User: The target is an HTH MerR-type domain-containing protein from the Terrabacteria group, possibly just one domain of it.

Target sequence: MDKNQPLYVISIAAELVGMHPQTLRLYERIGLIKPRRSERKTRLYSDEDIERLRKIQHLTQDLGVNLAGAEVILGMIGKLDTMRQEMEQEMEQMREEMEEEVRRIKQRFEGESVEEI

Starting minibinder, 64 residues: VSIIRELLDSLYELKPLIKPLKKFRKATSGQGLDPSSAEEQLKKLDSIEKDIDEDISFLEKIIS

Co-folded model of the target and the binder:
């Protein structure tokens, strides 16, 4: 299931997270969330948007982080995913390089071992 | 478990991987790889390391 699929109008999204719809409009206005728009310009929130709203609520209400700090922390979440992916790509590339080098060494060694014992 | 703790846990899982990756890339850079590609990959790893350290520092201050 694609978490980015827009599923919820603002009234339903607000109910799901326990926020007033005007709060969701504020968060969009200041860039904390970016719901998609239908062809009729209706805001549509995805499951990913709902998760983001719950994170904002937790940061602000439970941890006392102001909205500026919440924006920074939410940016870290996306950046962390990018970092993890880049590191996994580096690890995979290095694994492949290591396997190829081992293969080259084995081919050279096997070609020589017949003559040297 | 708070989102801040989850982020810190993830960052602390990634941080110890950086030095071995850099060491491996430095050890192999002159032996079969295009030097400009190896340098680019090392710069990427350096950037990731800096970001991890800065993010840890920021998050630790919030929960302190």
């Amino acid at each position: 299931m694609d978490k980015n699929q827009p599923l919820y109008v603002i009234s339903i999204a607000a109910e799901l997270v326990g926020m007033h719809p005007q709060t969701l409009r504020l968060y969009e206005r200041i860039g904390l969330i970016k719901p998609r728009r239908s062809e009729r310009k209706t805001r549509l929130y995805s499951d990913e948007d709902i998760e983001r709203l719950r994170k904002i609520q937790h940061l602000t209400q439970d941890l006392g982080v102001n909205l500026a700090g919440a924006e920074v922390i939410l940016g870290m979440i996306g950046k962390l995913d990018t970092m993890r992916q880049e590191m996994e790509q580096e690890m995979e590339q290095m694994r492949e390089e290591m396997e190829e080098e081992v293969r080259r060494i084995k081919q050279r060694f096997e070609g020589e071992s017949v003559e040297e014992i | 478990v708070s989102i801040i703790r989850e982020l810190l846990d993830s960052l602390y899982e990634l941080k110890p991987l950086i030095k071995p990756l850099k060491k491996f890339r430095k050890a192999t850079s002159g032996q079969g790889l295009d030097p400009s590609s190896a340098e680019e990959q090392l710069k990427k790893l350096d950037s990731i390391e800096k970001d991890i350290d800065e993010d840890i520092s920021f998050l630790e201050k919030i929960i302190s």

Where does the binder sit?

Expert: Its two helices lie along a mostly helical stretch of the target, from K55 to E101, rich in methionine, leucine and isoleucine, with acidic E90 and E97 toward one end. All structures and outcomes here come from computation, not experiment.

User: What does L14Y do in the binder's first helix?

Expert: The modelled interaction gets weaker. Leucine rests against target M87, whereas tyrosine meets L80 and R84 and hydrogen bonds to R84. Binder D51 also loses target M83. The new bond apparently cannot repay the lost methionine packing.

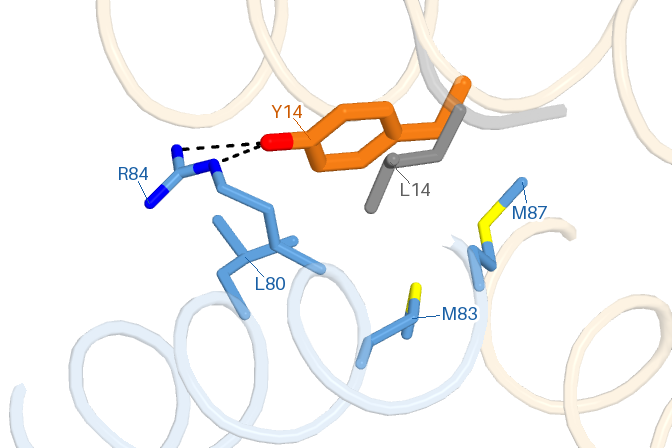
L14Y is shown by target L80, M83, R84 and M87, with the old side chain gray, the new one orange and target residues blue. These views use one predicted model apiece and draw its polar contacts as dashes; the text follows the consensus of the predictions, so the two can differ.

User: And I18R, one turn along?

Expert: Predicted affinity falls sharply. Isoleucine also lies against target M87, and with arginine no reliable bound arrangement emerges. A charge is probably poorly tolerated against that greasy side chain.

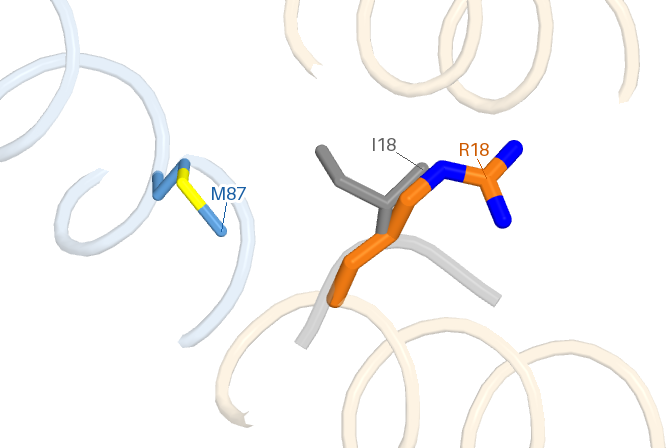
I18R is shown with target M87.

User: How about S10F?

Expert: It is expected to hurt badly. The small serine touches target L80, while the phenylalanine design cannot be placed with confidence. There may be too little room for a ring.

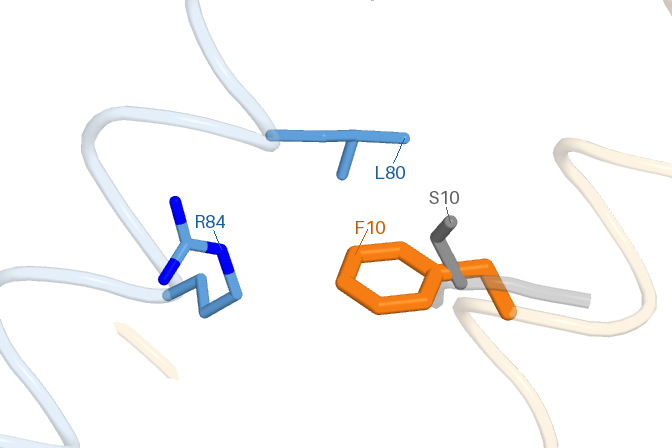
S10F appears beside target L80 and R84.

User: What happens with I48V in the second helix?

Expert: This is expected to be a weaker binder. Isoleucine nestles against target M83 and M87, but valine only grazes E86 and M87, and binder D51 loses M83. One carbon less seems to leave it short of the methionines.

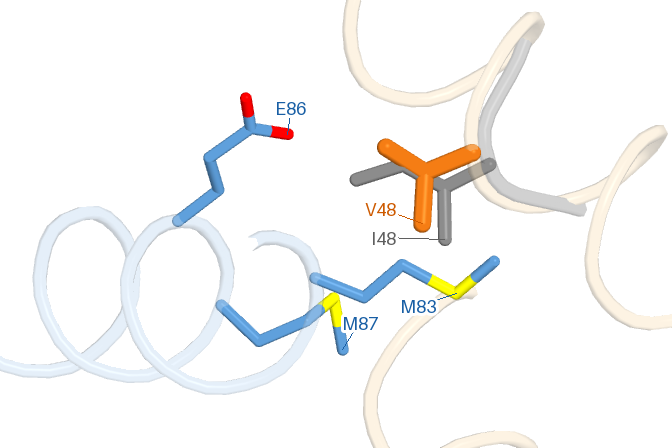
I48V is drawn with target M83, E86 and M87.

User: The next round combines L45V, D51K and I62L.

Expert: Predicted affinity falls. Position 45 still brushes target E90 but no longer M94, lysine 51 loosens the contact with M83, and leucine 62 keeps I73. Binder L3's position, still isoleucine here, loses target L59; binder L11 loses L80, and binder Q41 its hydrogen bond to Q93. No single change can be blamed.

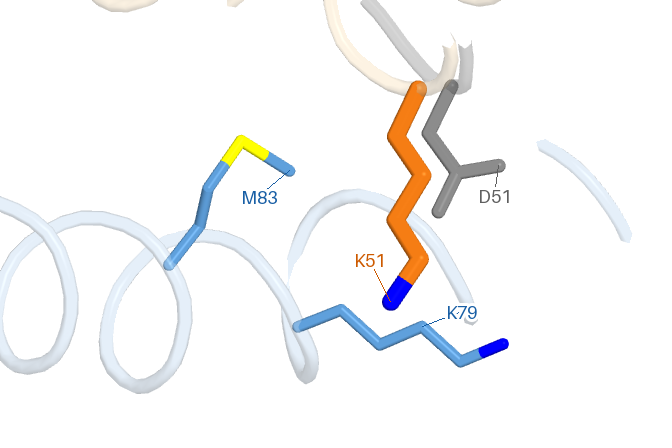
D51K is shown near target K79 and M83.

User: What about I4W, near the binder's N-terminus?

Expert: The modelled interaction weakens. Isoleucine fits against target L59, L63 and I73, while tryptophan lies on V72 and I73. Binder I3 trades target K55, H58 and I77 for I73, and binder L7 gains M76. The bulky ring appears to push this end out of place.

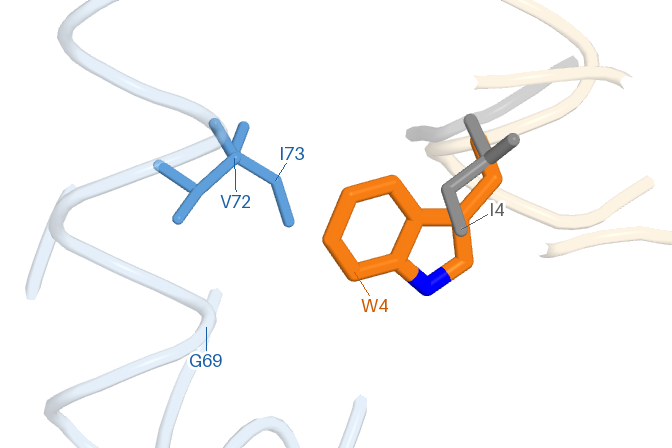
I4W is shown with target G69, V72 and I73, the old binder laid onto the new pose.

User: And L11F?

Expert: It is expected to help. Leucine reaches only target L80, whereas phenylalanine spans M76, L80 and M83. Flexible methionines can mold around an aromatic ring, which probably explains the gain. This becomes the baseline.

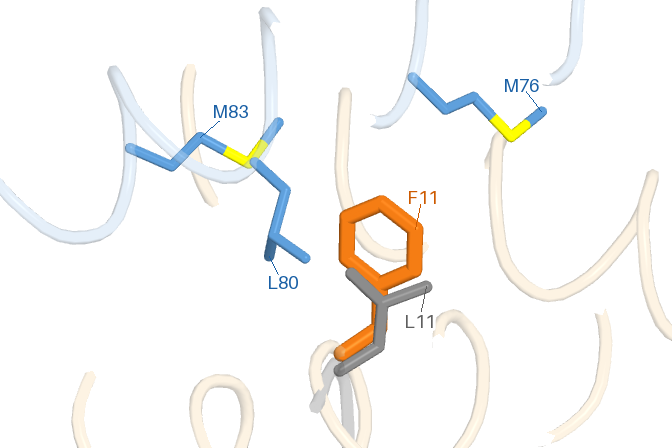
L11F is drawn with target M76, L80 and M83.

User: What does S37R do?

Expert: Predicted affinity is about the same. Serine has no lasting contact with the target, and arginine merely skims Q93, probably too peripheral to matter. The baseline stays.

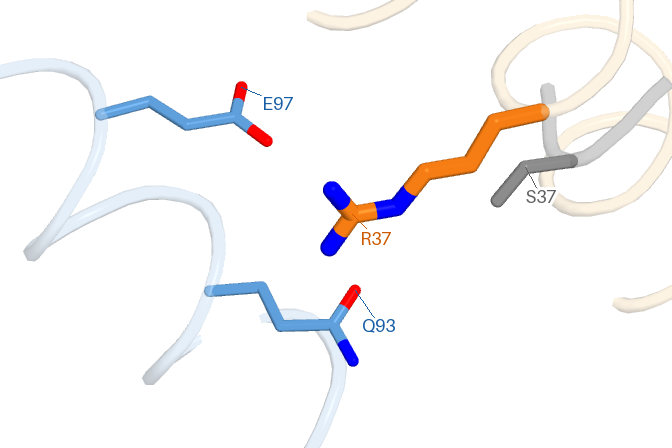
S37R appears near target Q93 and E97.

User: How do I4V, A27S and L45Y fare together?

Expert: The modelled interaction gets stronger. Valine 4 keeps target L63 but gives up I73, and loop position 27 stays off the target. Tyrosine 45 leans on and hydrogen bonds to target E90, which leucine hardly reached.

Elsewhere, binder L14, F24 and I62 gain target M83, E97 and L63 respectively, while binder F11 and I48 lose M83 and binder R25 loses its salt bridge to E90. The tyrosine is a plausible contributor, but is not isolated. All three changes enter the baseline.

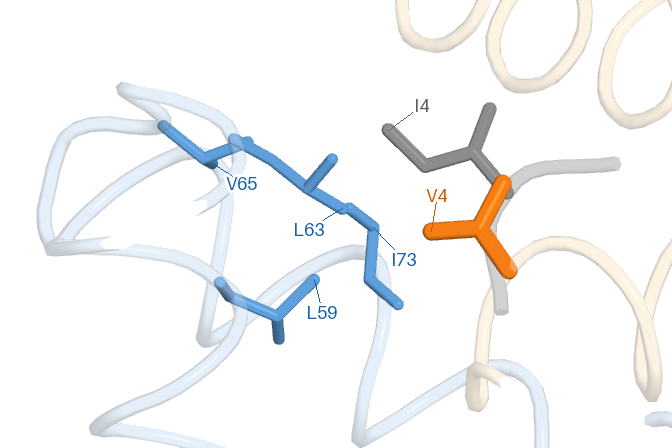
I4V is shown with target L59, L63, V65 and I73.

User: What about I3L, S10G and Q41K?

Expert: Predicted affinity rises. Leucine 3 keeps target L59 and I77 and adds K55, while glycine 10 only brushes L80 and R84. Glutamine 41 scarcely met target E90, but lysine forms a salt bridge with it and a hydrogen bond to Q93. Binder F11 regains target M83, binder L21 and I48 pick up M87, and binder I62 loses L63. Charge pairing may contribute, though the credit belongs to the set, which is carried forward.

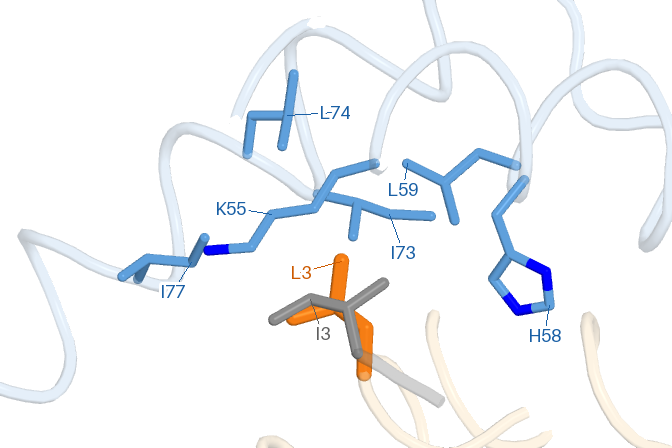
I3L is drawn among target K55, H58, L59, I73, L74 and I77.

User: And Y45F, D51F and I52M?

Expert: The modelled interaction is essentially unchanged. Phenylalanine 45 stays against target E90 without the hydrogen bond, phenylalanine 51 has less contact with M83, and methionine 52 adds M87 to M83. Neighboring packing shifts both ways, so gains and losses may cancel. None is kept.

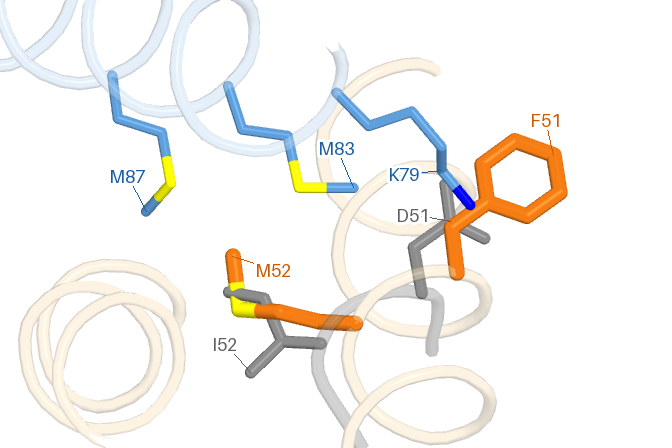
I52M and D51F are shown with target K79, M83 and M87.

User: What comes of G10P, P20A and K44A?

Expert: Together they are expected to hurt. Proline 10 presses on target L80, position 20 still just grazes M94, and alanine 44 gives up the salt bridge to E90. Binder L3, F11 and L17 lose target I77, M83 and M87 respectively. Proline may distort the helix, but the causes cannot be separated.

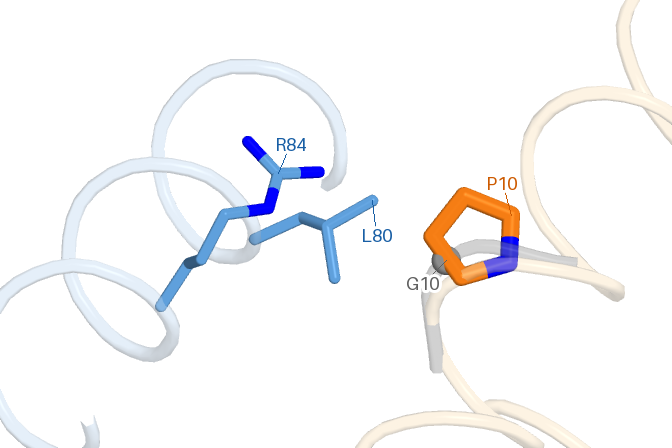
G10P appears beside target L80 and R84.

User: Does F24Y make a difference?

Expert: Predicted affinity hardly moves. Both rings lie on target M94, E97 and M98, and tyrosine adds a hydrogen bond to E97. That bond may only replace ones made with water. The baseline keeps phenylalanine.

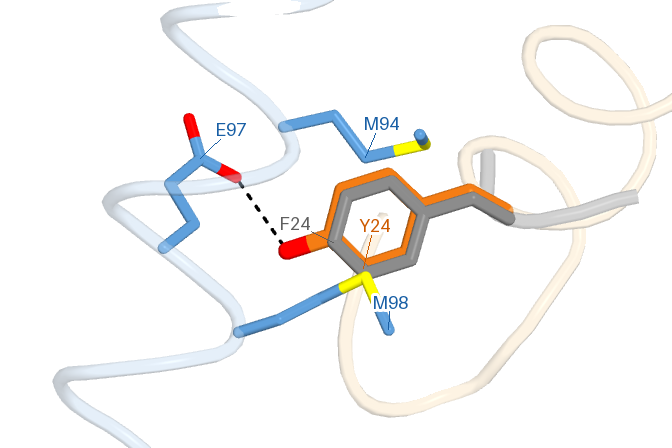
F24Y is drawn with target M94, E97 and M98.

User: What about L7D, L14A and F24I?

Expert: This is expected to be a much weaker binder, with no trustworthy placement on the target. In the baseline, binder L7 covers target M76 and I77, L14 covers L80, M83, R84 and M87, and F24 covers M94, E97 and M98. Adding a charge while shrinking the other side chains probably undermines packing along the whole helix, though individual effects are unknown.

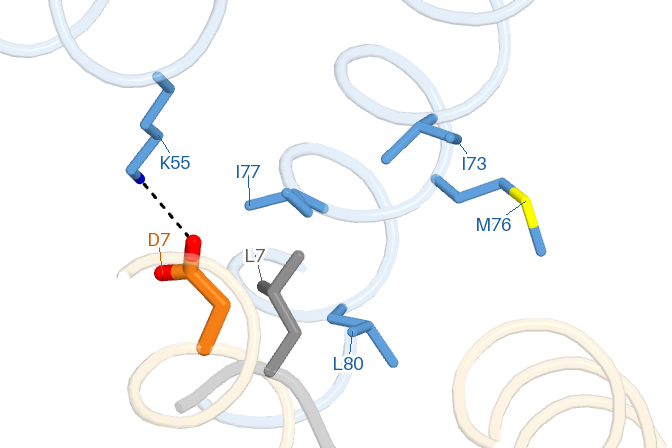
L7D is shown with target K55, I73, M76, I77 and L80.

User: And L17W, L21M and K44N?

Expert: The modelled interaction holds about level. Position 17 switches from target M87 to M91, methionine 21 keeps leucine's partners, and asparagine 44 drops the salt bridge to E90. Binder R25 and K41 gain contacts with target E90, perhaps compensating, while binder I48 loses M87. The baseline stands.

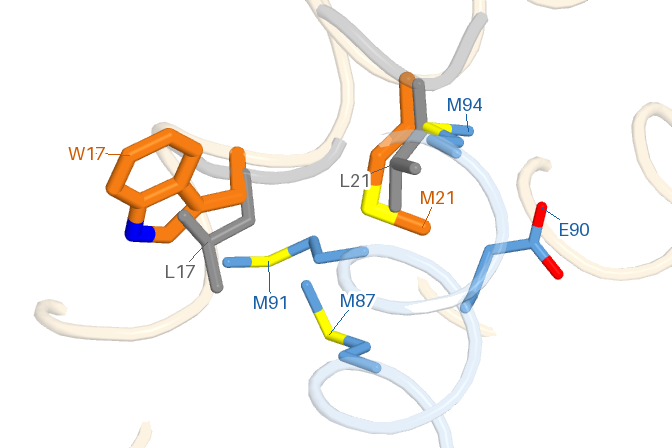
L21M and L17W appear with target M87, E90, M91 and M94.

User: How do F11V, S29Y and D51W turn out?

Expert: Predicted affinity falls. Valine 11 barely reaches target L80, abandoning M76 and M83. Tyrosine 29 swaps serine's hydrogen bond with target E101 for one to the E97 backbone and rests on both residues. Tryptophan 51 spreads from target M83 onto K79 and L80. Among other shifts, binder I52 loses target M83, and binder D55 its salt bridge to K79. Losing the ring at 11 is a likely factor, given the result of L11F alone.

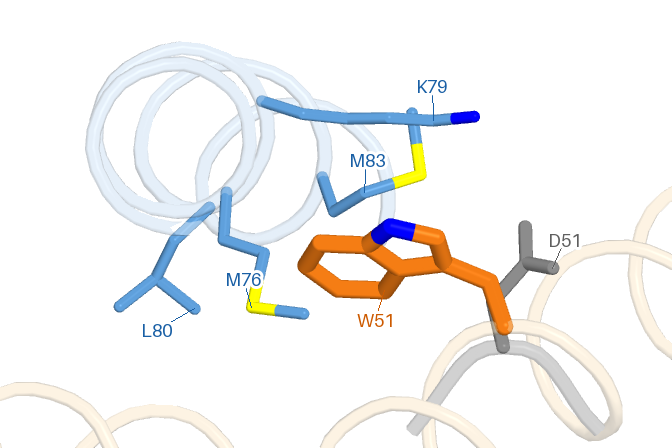
D51W is drawn with target M76, K79, L80 and M83.

User: Which design is best overall?

Expert: The one carrying I3L, I4V, S10G, L11F, A27S, Q41K and L45Y. It is expected to be a much stronger binder than the start, and its interface is predicted with confidence.

Final sequence: VSLVRELLDGFYELKPLIKPLKKFRKSTSGQGLDPSSAEEKLKKYDSIEKDIDEDISFLEKIIS

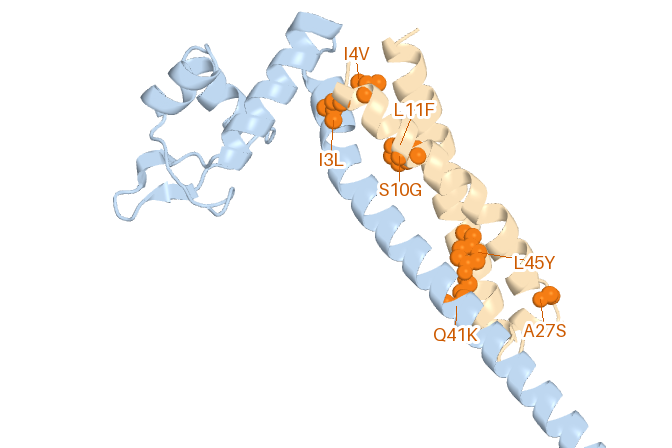
The final complex shows the target in pale blue, the binder in pale orange and side chains that differ from the start as orange spheres.

User: So what does this target want from a binder?

Expert: The predictions favor a long hydrophobic face. On the binder's first helix, that means aliphatic side chains at 3, 7, 14 and 18, nonpolar ones at 17 and 21, and rings at 11 and 24, with F11 the best-supported gain. On the second, binder I48 and I52 cover target M87 and M83, while binder F58, L59 and I62 cover the patch around target I73 and M76.

At the edges, the favored design pairs binder K41, K44 and Y45 with target E90, binder R25 with target E97, and binder D55 with target K79, although the bonds from 44 and 45 seem replaceable.

The predictions argue against large rings at binder positions 4, 10 and 14, charge at 18, and shortening 11 or 48. An extra hydrogen bond alone brings no predicted gain at 14 or 24, so preserving the packing along the target's methionines comes first.